The target was an NFACT RNA-binding domain-containing protein from a viral metagenome.

Target sequence: MSYKTEIKCIRGQNIIFYIGKCAAGNFDIIDLAEENDIWFHISNESSAHVIASIPENTDKKELKYIIKQGAILCKQHSRYKTSKQSTTIVFTKVKHVTKTTIPGTVIISEEKVVHI

Starting minibinder sequence: PSLLVAVLTDLVVFAQLIKDANRNGDDAALKTLKDKSLKIIKDNGDDPEFKDAVEIARELVVAVEKGLSDDEVNAIRDKGKAELAKEGLSIYS

All structures and effects on binding reported here came from computation rather than experiment.

Trial 1 introduced Q16N, G88A and S90R, and the binder was predicted to bind far more loosely than the starting design. Binder Ser90 had formed a backbone hydrogen bond with target Ile108 and another hydrogen bond with Glu111, while Gln16 had packed against target Ile102 and Gly88 had grazed Ile108 and Ser109. The variant could not be placed reliably on the target, and the loss could not be assigned to one mutation.

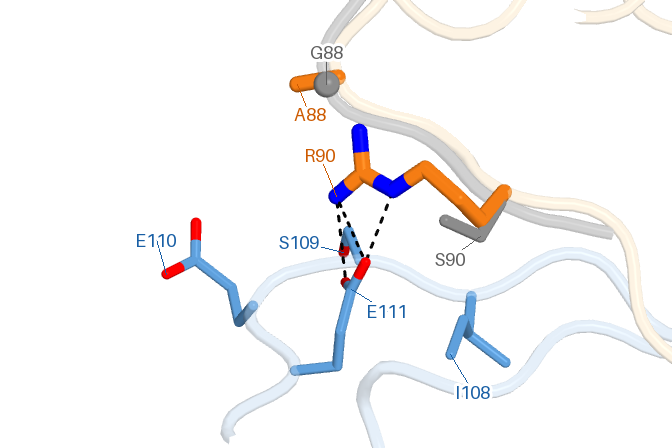
S90R and G88A near target Ile108, Ser109 and Glu111, with old side chains in gray, new ones in orange and target residues in blue. In every panel, a dashed line is a polar contact in that particular model; the description keeps to bonds found in a majority of the models.

In trial 2, owing to N44F, K51A and Y92Q, the modelled complex weakened. Binder positions 44 and 51 made no lasting target contact. Binder Tyr92 had packed against target Trp39, His41, Ser43, Val90 and Ile108, hydrogen-bonded to Glu111 and paired its backbone with Val106. Glutamine gained hydrogen bonds to target His41 and Asn44 but lost the Ser43, Val90 and Glu111 contacts, suggesting that new polar bonds did not make up for the missing ring.

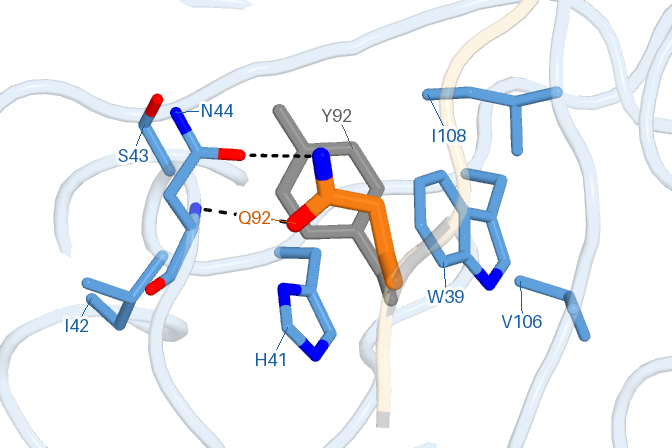
Y92Q among target Trp39, His41, Ser43, Asn44 and Ile108.

Trial 3 assessed the Q16R, I91V variant, which was predicted to bind less strongly than the running best, still the starting design. Binder Gln16 had packed against target Ile102, and Ile91 against target Thr105 and Ile107. Both replacements made only glancing contacts. Valine is one carbon shorter than isoleucine, and arginine brought a charge beside a hydrophobic residue, so either could have loosened the packing.

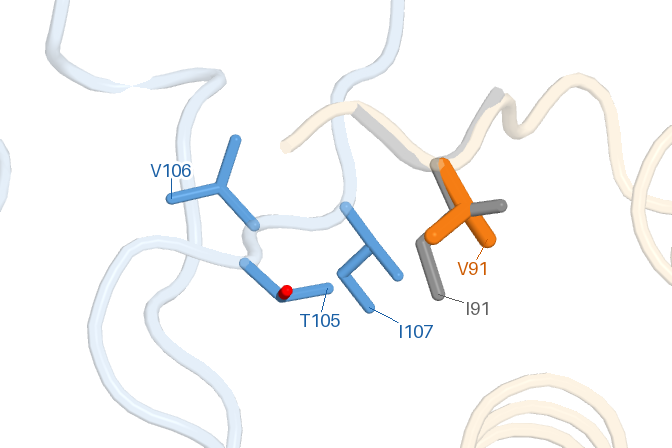
I91V beside target Thr105, Val106 and Ile107.

In trial 4, predicted affinity after V13N, D52N and A75V improved, and this variant became the running best. Binder Asn13, in the first helix, packed against target Ile102 just as valine had. Positions 52 and 75, in the third and fourth helices, had no steady target contact before or after. The contacts therefore did not explain the gain.

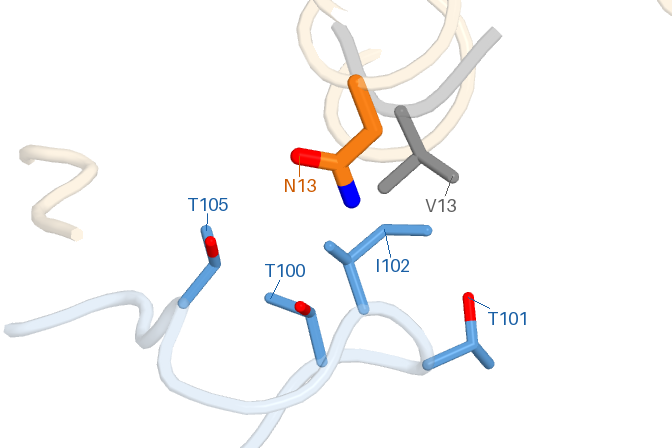
V13N near target Thr100, Thr101, Ile102 and Thr105.

With G88M, S90P and I91K in trial 5, the binder was expected to bind much more loosely than the running best, and no dependable binding mode emerged. Proline lacks an amide hydrogen and may have disrupted the pairing of binder position 90 with target Ile108. Lysine also put a charge where Ile91 had packed against target Thr105, and methionine added bulk where Gly88 lay close to the target.

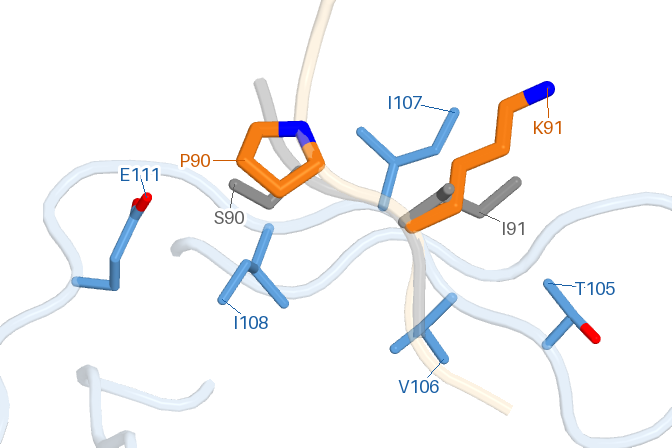
S90P and I91K alongside target Thr105, Ile107, Ile108 and Glu111.

Owing to D10Y, N13D and S90N in trial 6, the predicted complex weakened greatly, and the binder's placement became uncertain. Binder Asp10 had only brushed target Thr101. Aspartate at position 13 introduced a charge beside hydrophobic target Ile102, and asparagine might not have reproduced the bond from Ser90 to target Glu111. Neither possibility was tested alone.

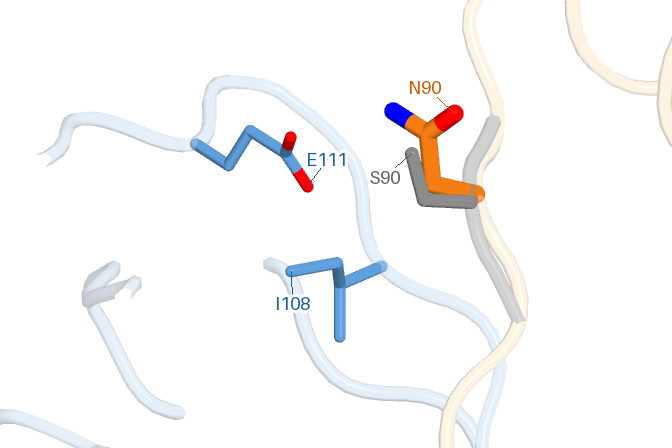
S90N beside target Ile108 and Glu111.

Trial 7 examined the G88E, Y92E variant, whose computed binding was far weaker than that of the running best. No trustworthy arrangement of the complex was obtained. Removing binder Tyr92 took the ring away from target Trp39, Val90 and Ile108, and a carboxylate was probably a poor substitute among these nonpolar side chains. Both new glutamates might also have been repelled by nearby target Glu111.

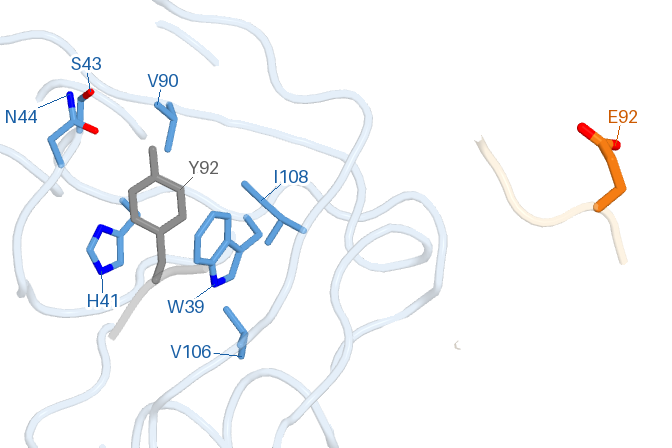
Y92E, overlaid on the earlier design's pose, with target Trp39, His41, Val90 and Ile108.

In trial 8, expected affinity after I91D and Y92N was sharply reduced, and the variant found no well-defined position on the target. Binder Ile91 had rested on target Thr105, and Tyr92 had occupied the site around Trp39 and Ile108. Aspartate and asparagine offer little nonpolar surface and tend to disfavor strands, so both packing and backbone pairing may have suffered.

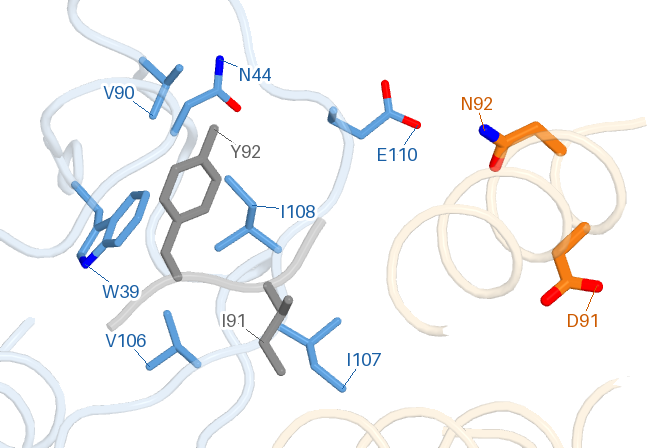
Y92N and I91D, superimposed on the earlier design's pose, near target Trp39, Val106, Ile107 and Ile108.

With L17F, Y92K and S93V in trial 9, the binder was predicted to hold the target far more loosely, and its docking was unresolved. Binder Leu17 had just reached target Ile102. The terminal Ser93 had hydrogen-bonded to target Thr105 and, through its backbone, to His49. Valine removed its hydroxyl while lysine removed the neighboring ring, plausibly undermining two adjacent attachment points.

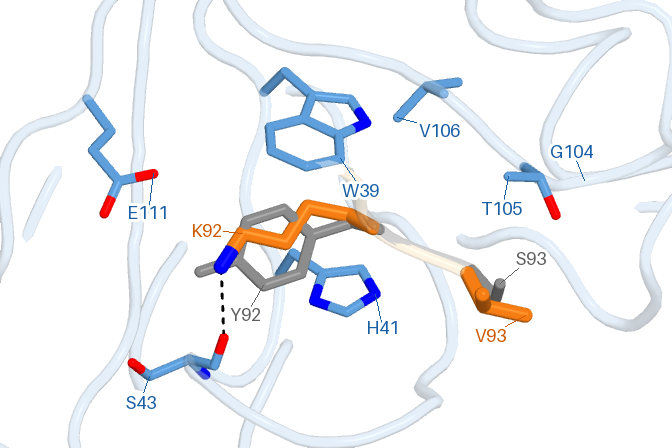
Y92K and S93V near target Trp39, His41, Thr105 and Val106.

Owing to Y92F and S93T in trial 10, the modelled complex weakened. Binder Thr93 kept both hydrogen bonds of the serine and added packing against target Ser46. Phe92 retained the backbone bond to target Val106 and the packing on Trp39, His41, Val90 and Ile108, but lost Ser43. The tyrosine hydroxyl may thus have helped fill the polar edge of this site, although the threonine could also have contributed to the decline.

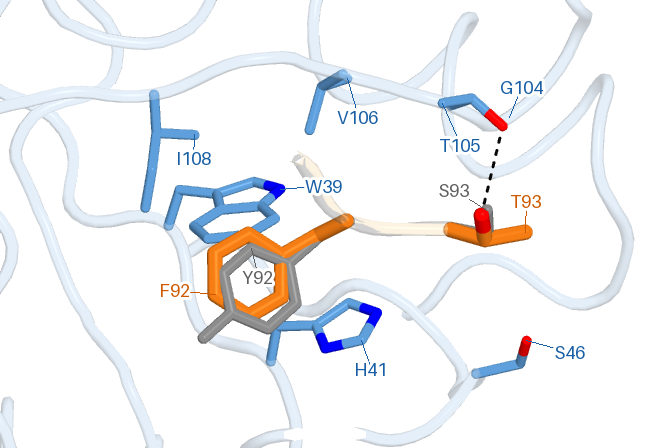
Y92F and S93T with target Trp39, His41, Ser46, Thr105 and Ile108.

Trial 11 assessed the V5T, Y92K variant, which was expected to bind less strongly than the running best. Binder position 5 lost a faint contact with target Ile107. Lys92 still lay against target Trp39, His41 and Ile108 and hydrogen-bonded to the Ser43 backbone, but no longer packed on Ser43 or Val90. Its flexible chain apparently replaced the ring only in part. New packing of binder Leu17 on target Ile102 and of Ser93 on target Ser46 did not compensate.

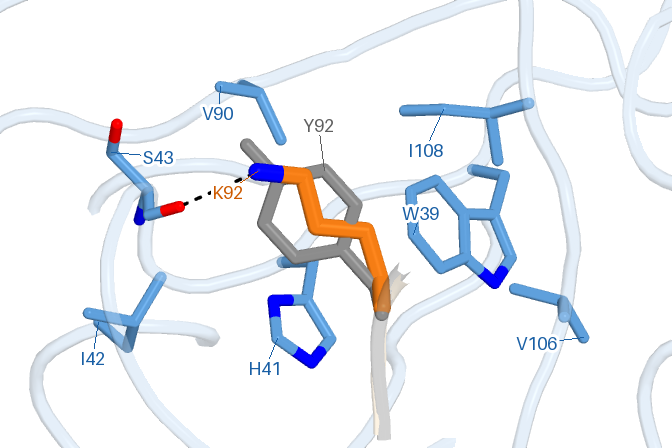
Y92K among target Trp39, His41, Ser43, Val90 and Ile108.

In trial 12, computed affinity after V5F and Y92V was greatly reduced. Binder Phe5 lost the light contact that valine had made with target Ile107. Val92 preserved the backbone bond to target Val106 and packing on Trp39, His41 and Ile108, but reached neither Ser43 nor Val90. Although binder Ser90 gained packing on target Ile108, a small hydrophobic residue at position 92 seemed insufficient to fill the site.

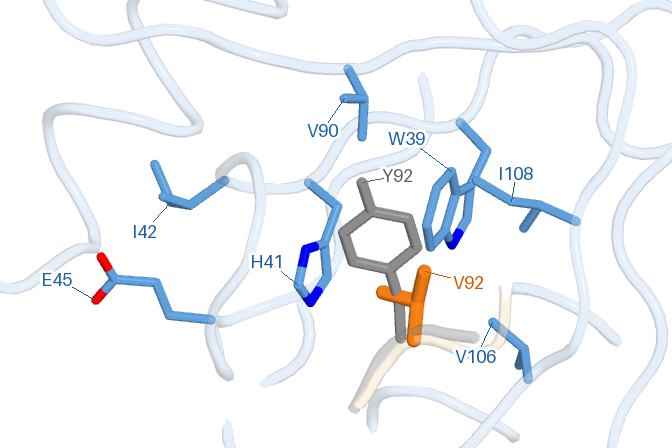
Y92V with target Trp39, His41, Val90, Val106 and Ile108.

With L17F and Y92F in trial 13, the binder was predicted to bind more loosely. Binder Phe17 packed against target Ile102, which leucine had only skimmed, whereas Phe92 again lost target Ser43. The recurrence with a different accompanying mutation strengthened the inference that the tyrosine hydroxyl mattered.

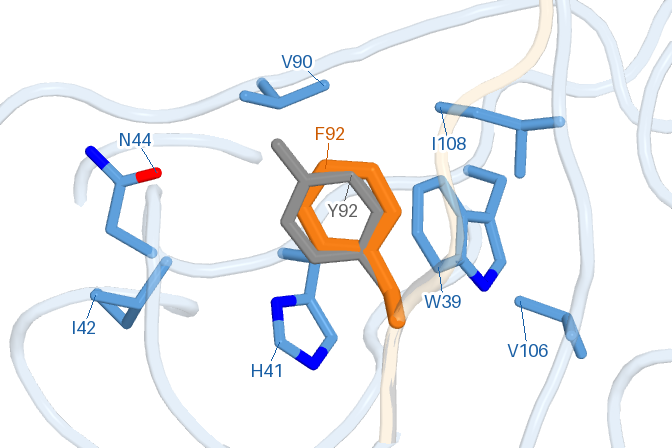
Y92F beside target Trp39, His41, Val90 and Ile108.

Owing to P1I and L89Y in trial 14, the modelled complex strengthened greatly, and this variant became the running best. Binder Leu89, in the loop before the strand, had packed against target Ile107, and tyrosine covered both Ile107 and Ser109. Its ring and hydroxyl plausibly suited this pairing of nonpolar and polar residues. Binder Ile1 also lightly touched target Thr98 and Ile107, where proline had made no steady contact, so either mutation could have contributed.

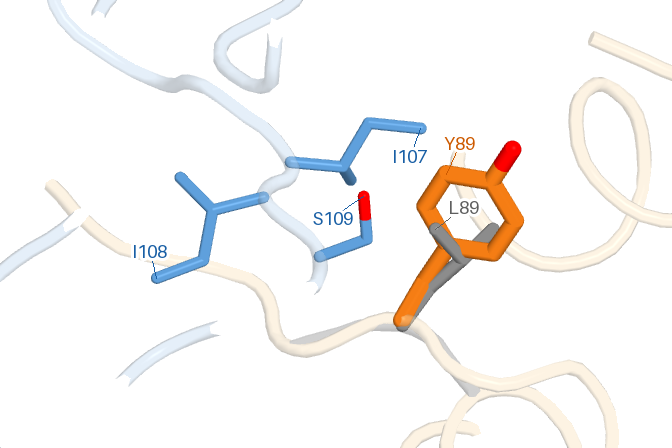
L89Y beside target Ile107, Ile108 and Ser109.

Trial 15 examined the T9I, D10E, Y92F variant, whose predicted binding was weaker than that of the new running best. Binder Ile9 packed against target Thr100 and Ile107 as threonine had, and Glu10 lost a marginal contact with target Thr101. Phe92 once more lacked the packing on target Ser43, a change common to all the variants carrying it and a plausible cause.

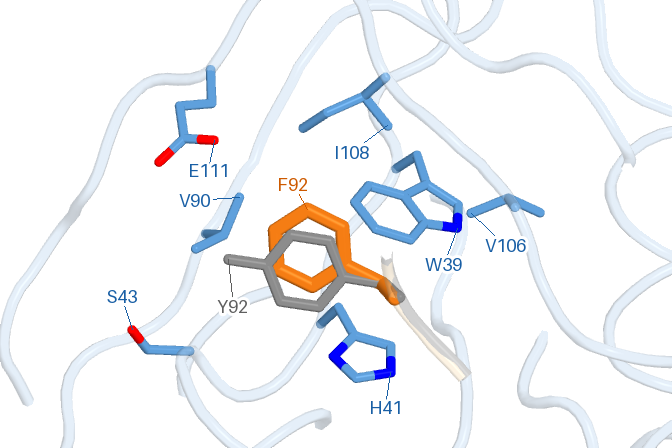
Y92F with target Trp39, His41, Ser43, Val90 and Ile108.

In trial 16, predicted affinity after S90Q, I91V and Y92W fell steeply. Binder Gln90 kept the hydrogen bonds to target Ile108 and Glu111 and added packing on Glu111. Trp92 retained the tyrosine's contacts and also reached target Asn44, while Val91 kept target Ile107 but lost Thr105. That single loss did not readily explain so large a decline, and the bulkier side chains may have fitted poorly despite touching more of the target.

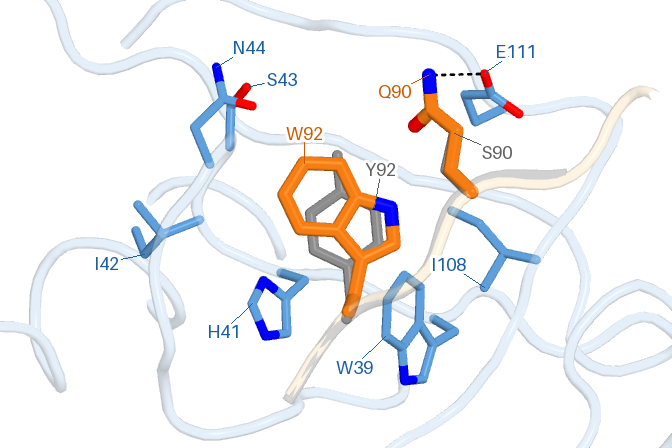
Y92W and S90Q near target Trp39, His41, Asn44, Ile108 and Glu111.

With L11V and N74Q in trial 17, the binder was predicted to bind more tightly, and the variant became the running best. Neither binder position, in the first and fourth helices respectively, contacted the target steadily before or after. Any benefit was presumably indirect, perhaps through the arrangement of the helices.

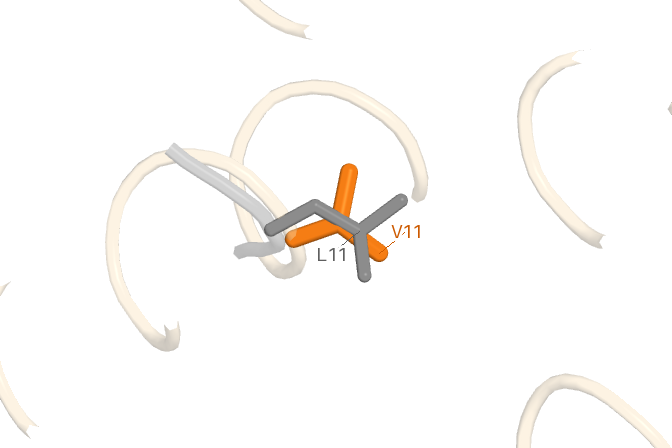
L11V, with no target residue close enough to be drawn.

The trial 17 variant was the best design overall, with a confidently modelled interface and predicted binding far stronger than at the start. It carried V13N, D52N and A75V from trial 4, P1I and L89Y from trial 14, and L11V and N74Q from trial 17.

Final binder sequence: ISLLVAVLTDVVNFAQLIKDANRNGDDAALKTLKDKSLKIIKDNGDDPEFKNAVEIARELVVAVEKGLSDDEVQVIRDKGKAELAKEGYSIYS

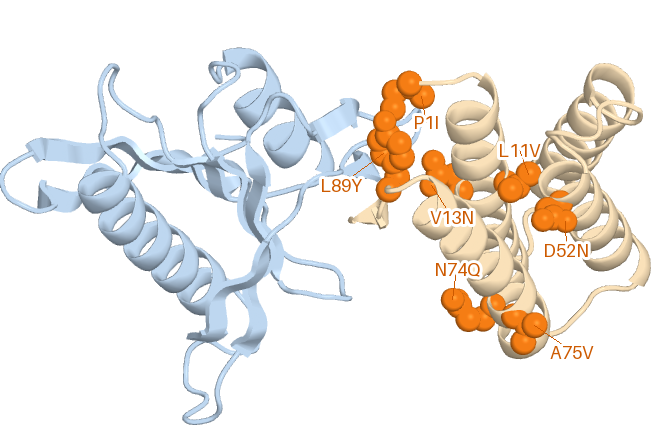
The whole final complex, with the target in pale blue, the binder in pale orange and side chains that differ from the start as orange spheres.

Taken together, the predictions favored a short binder strand paired with the backbone of target Val106 and Ile108. Its central side chain was Tyr92, packed against target Trp39, His41, Ser43, Val90 and Ile108. Every variant that replaced it fared worse, although each carried other mutations too. Around it, the favored residues were a small hydrogen-bonding serine at position 90 for target Glu111, isoleucine at 91 for target Thr105 and Ile107, and serine at 93 for target His49 and Thr105.

The predictions also favored covering target Ile107, which in the final design was contacted by binder Ile1, Thr9 and Tyr89 as well as Ile91. The first helix completed the interface, with Thr9 against target Thr100, Asn13 hydrogen-bonded to Thr100, and both Asn13 and Leu17 against Ile102. Changes to avoid, judging from these combined mutations, were charged, smaller or larger residues at position 92, shorter or charged ones at 91, proline or bulkier residues at 90, and replacement of Gly88. Added contacts generally did not improve predicted binding when the packing of this strand was compromised.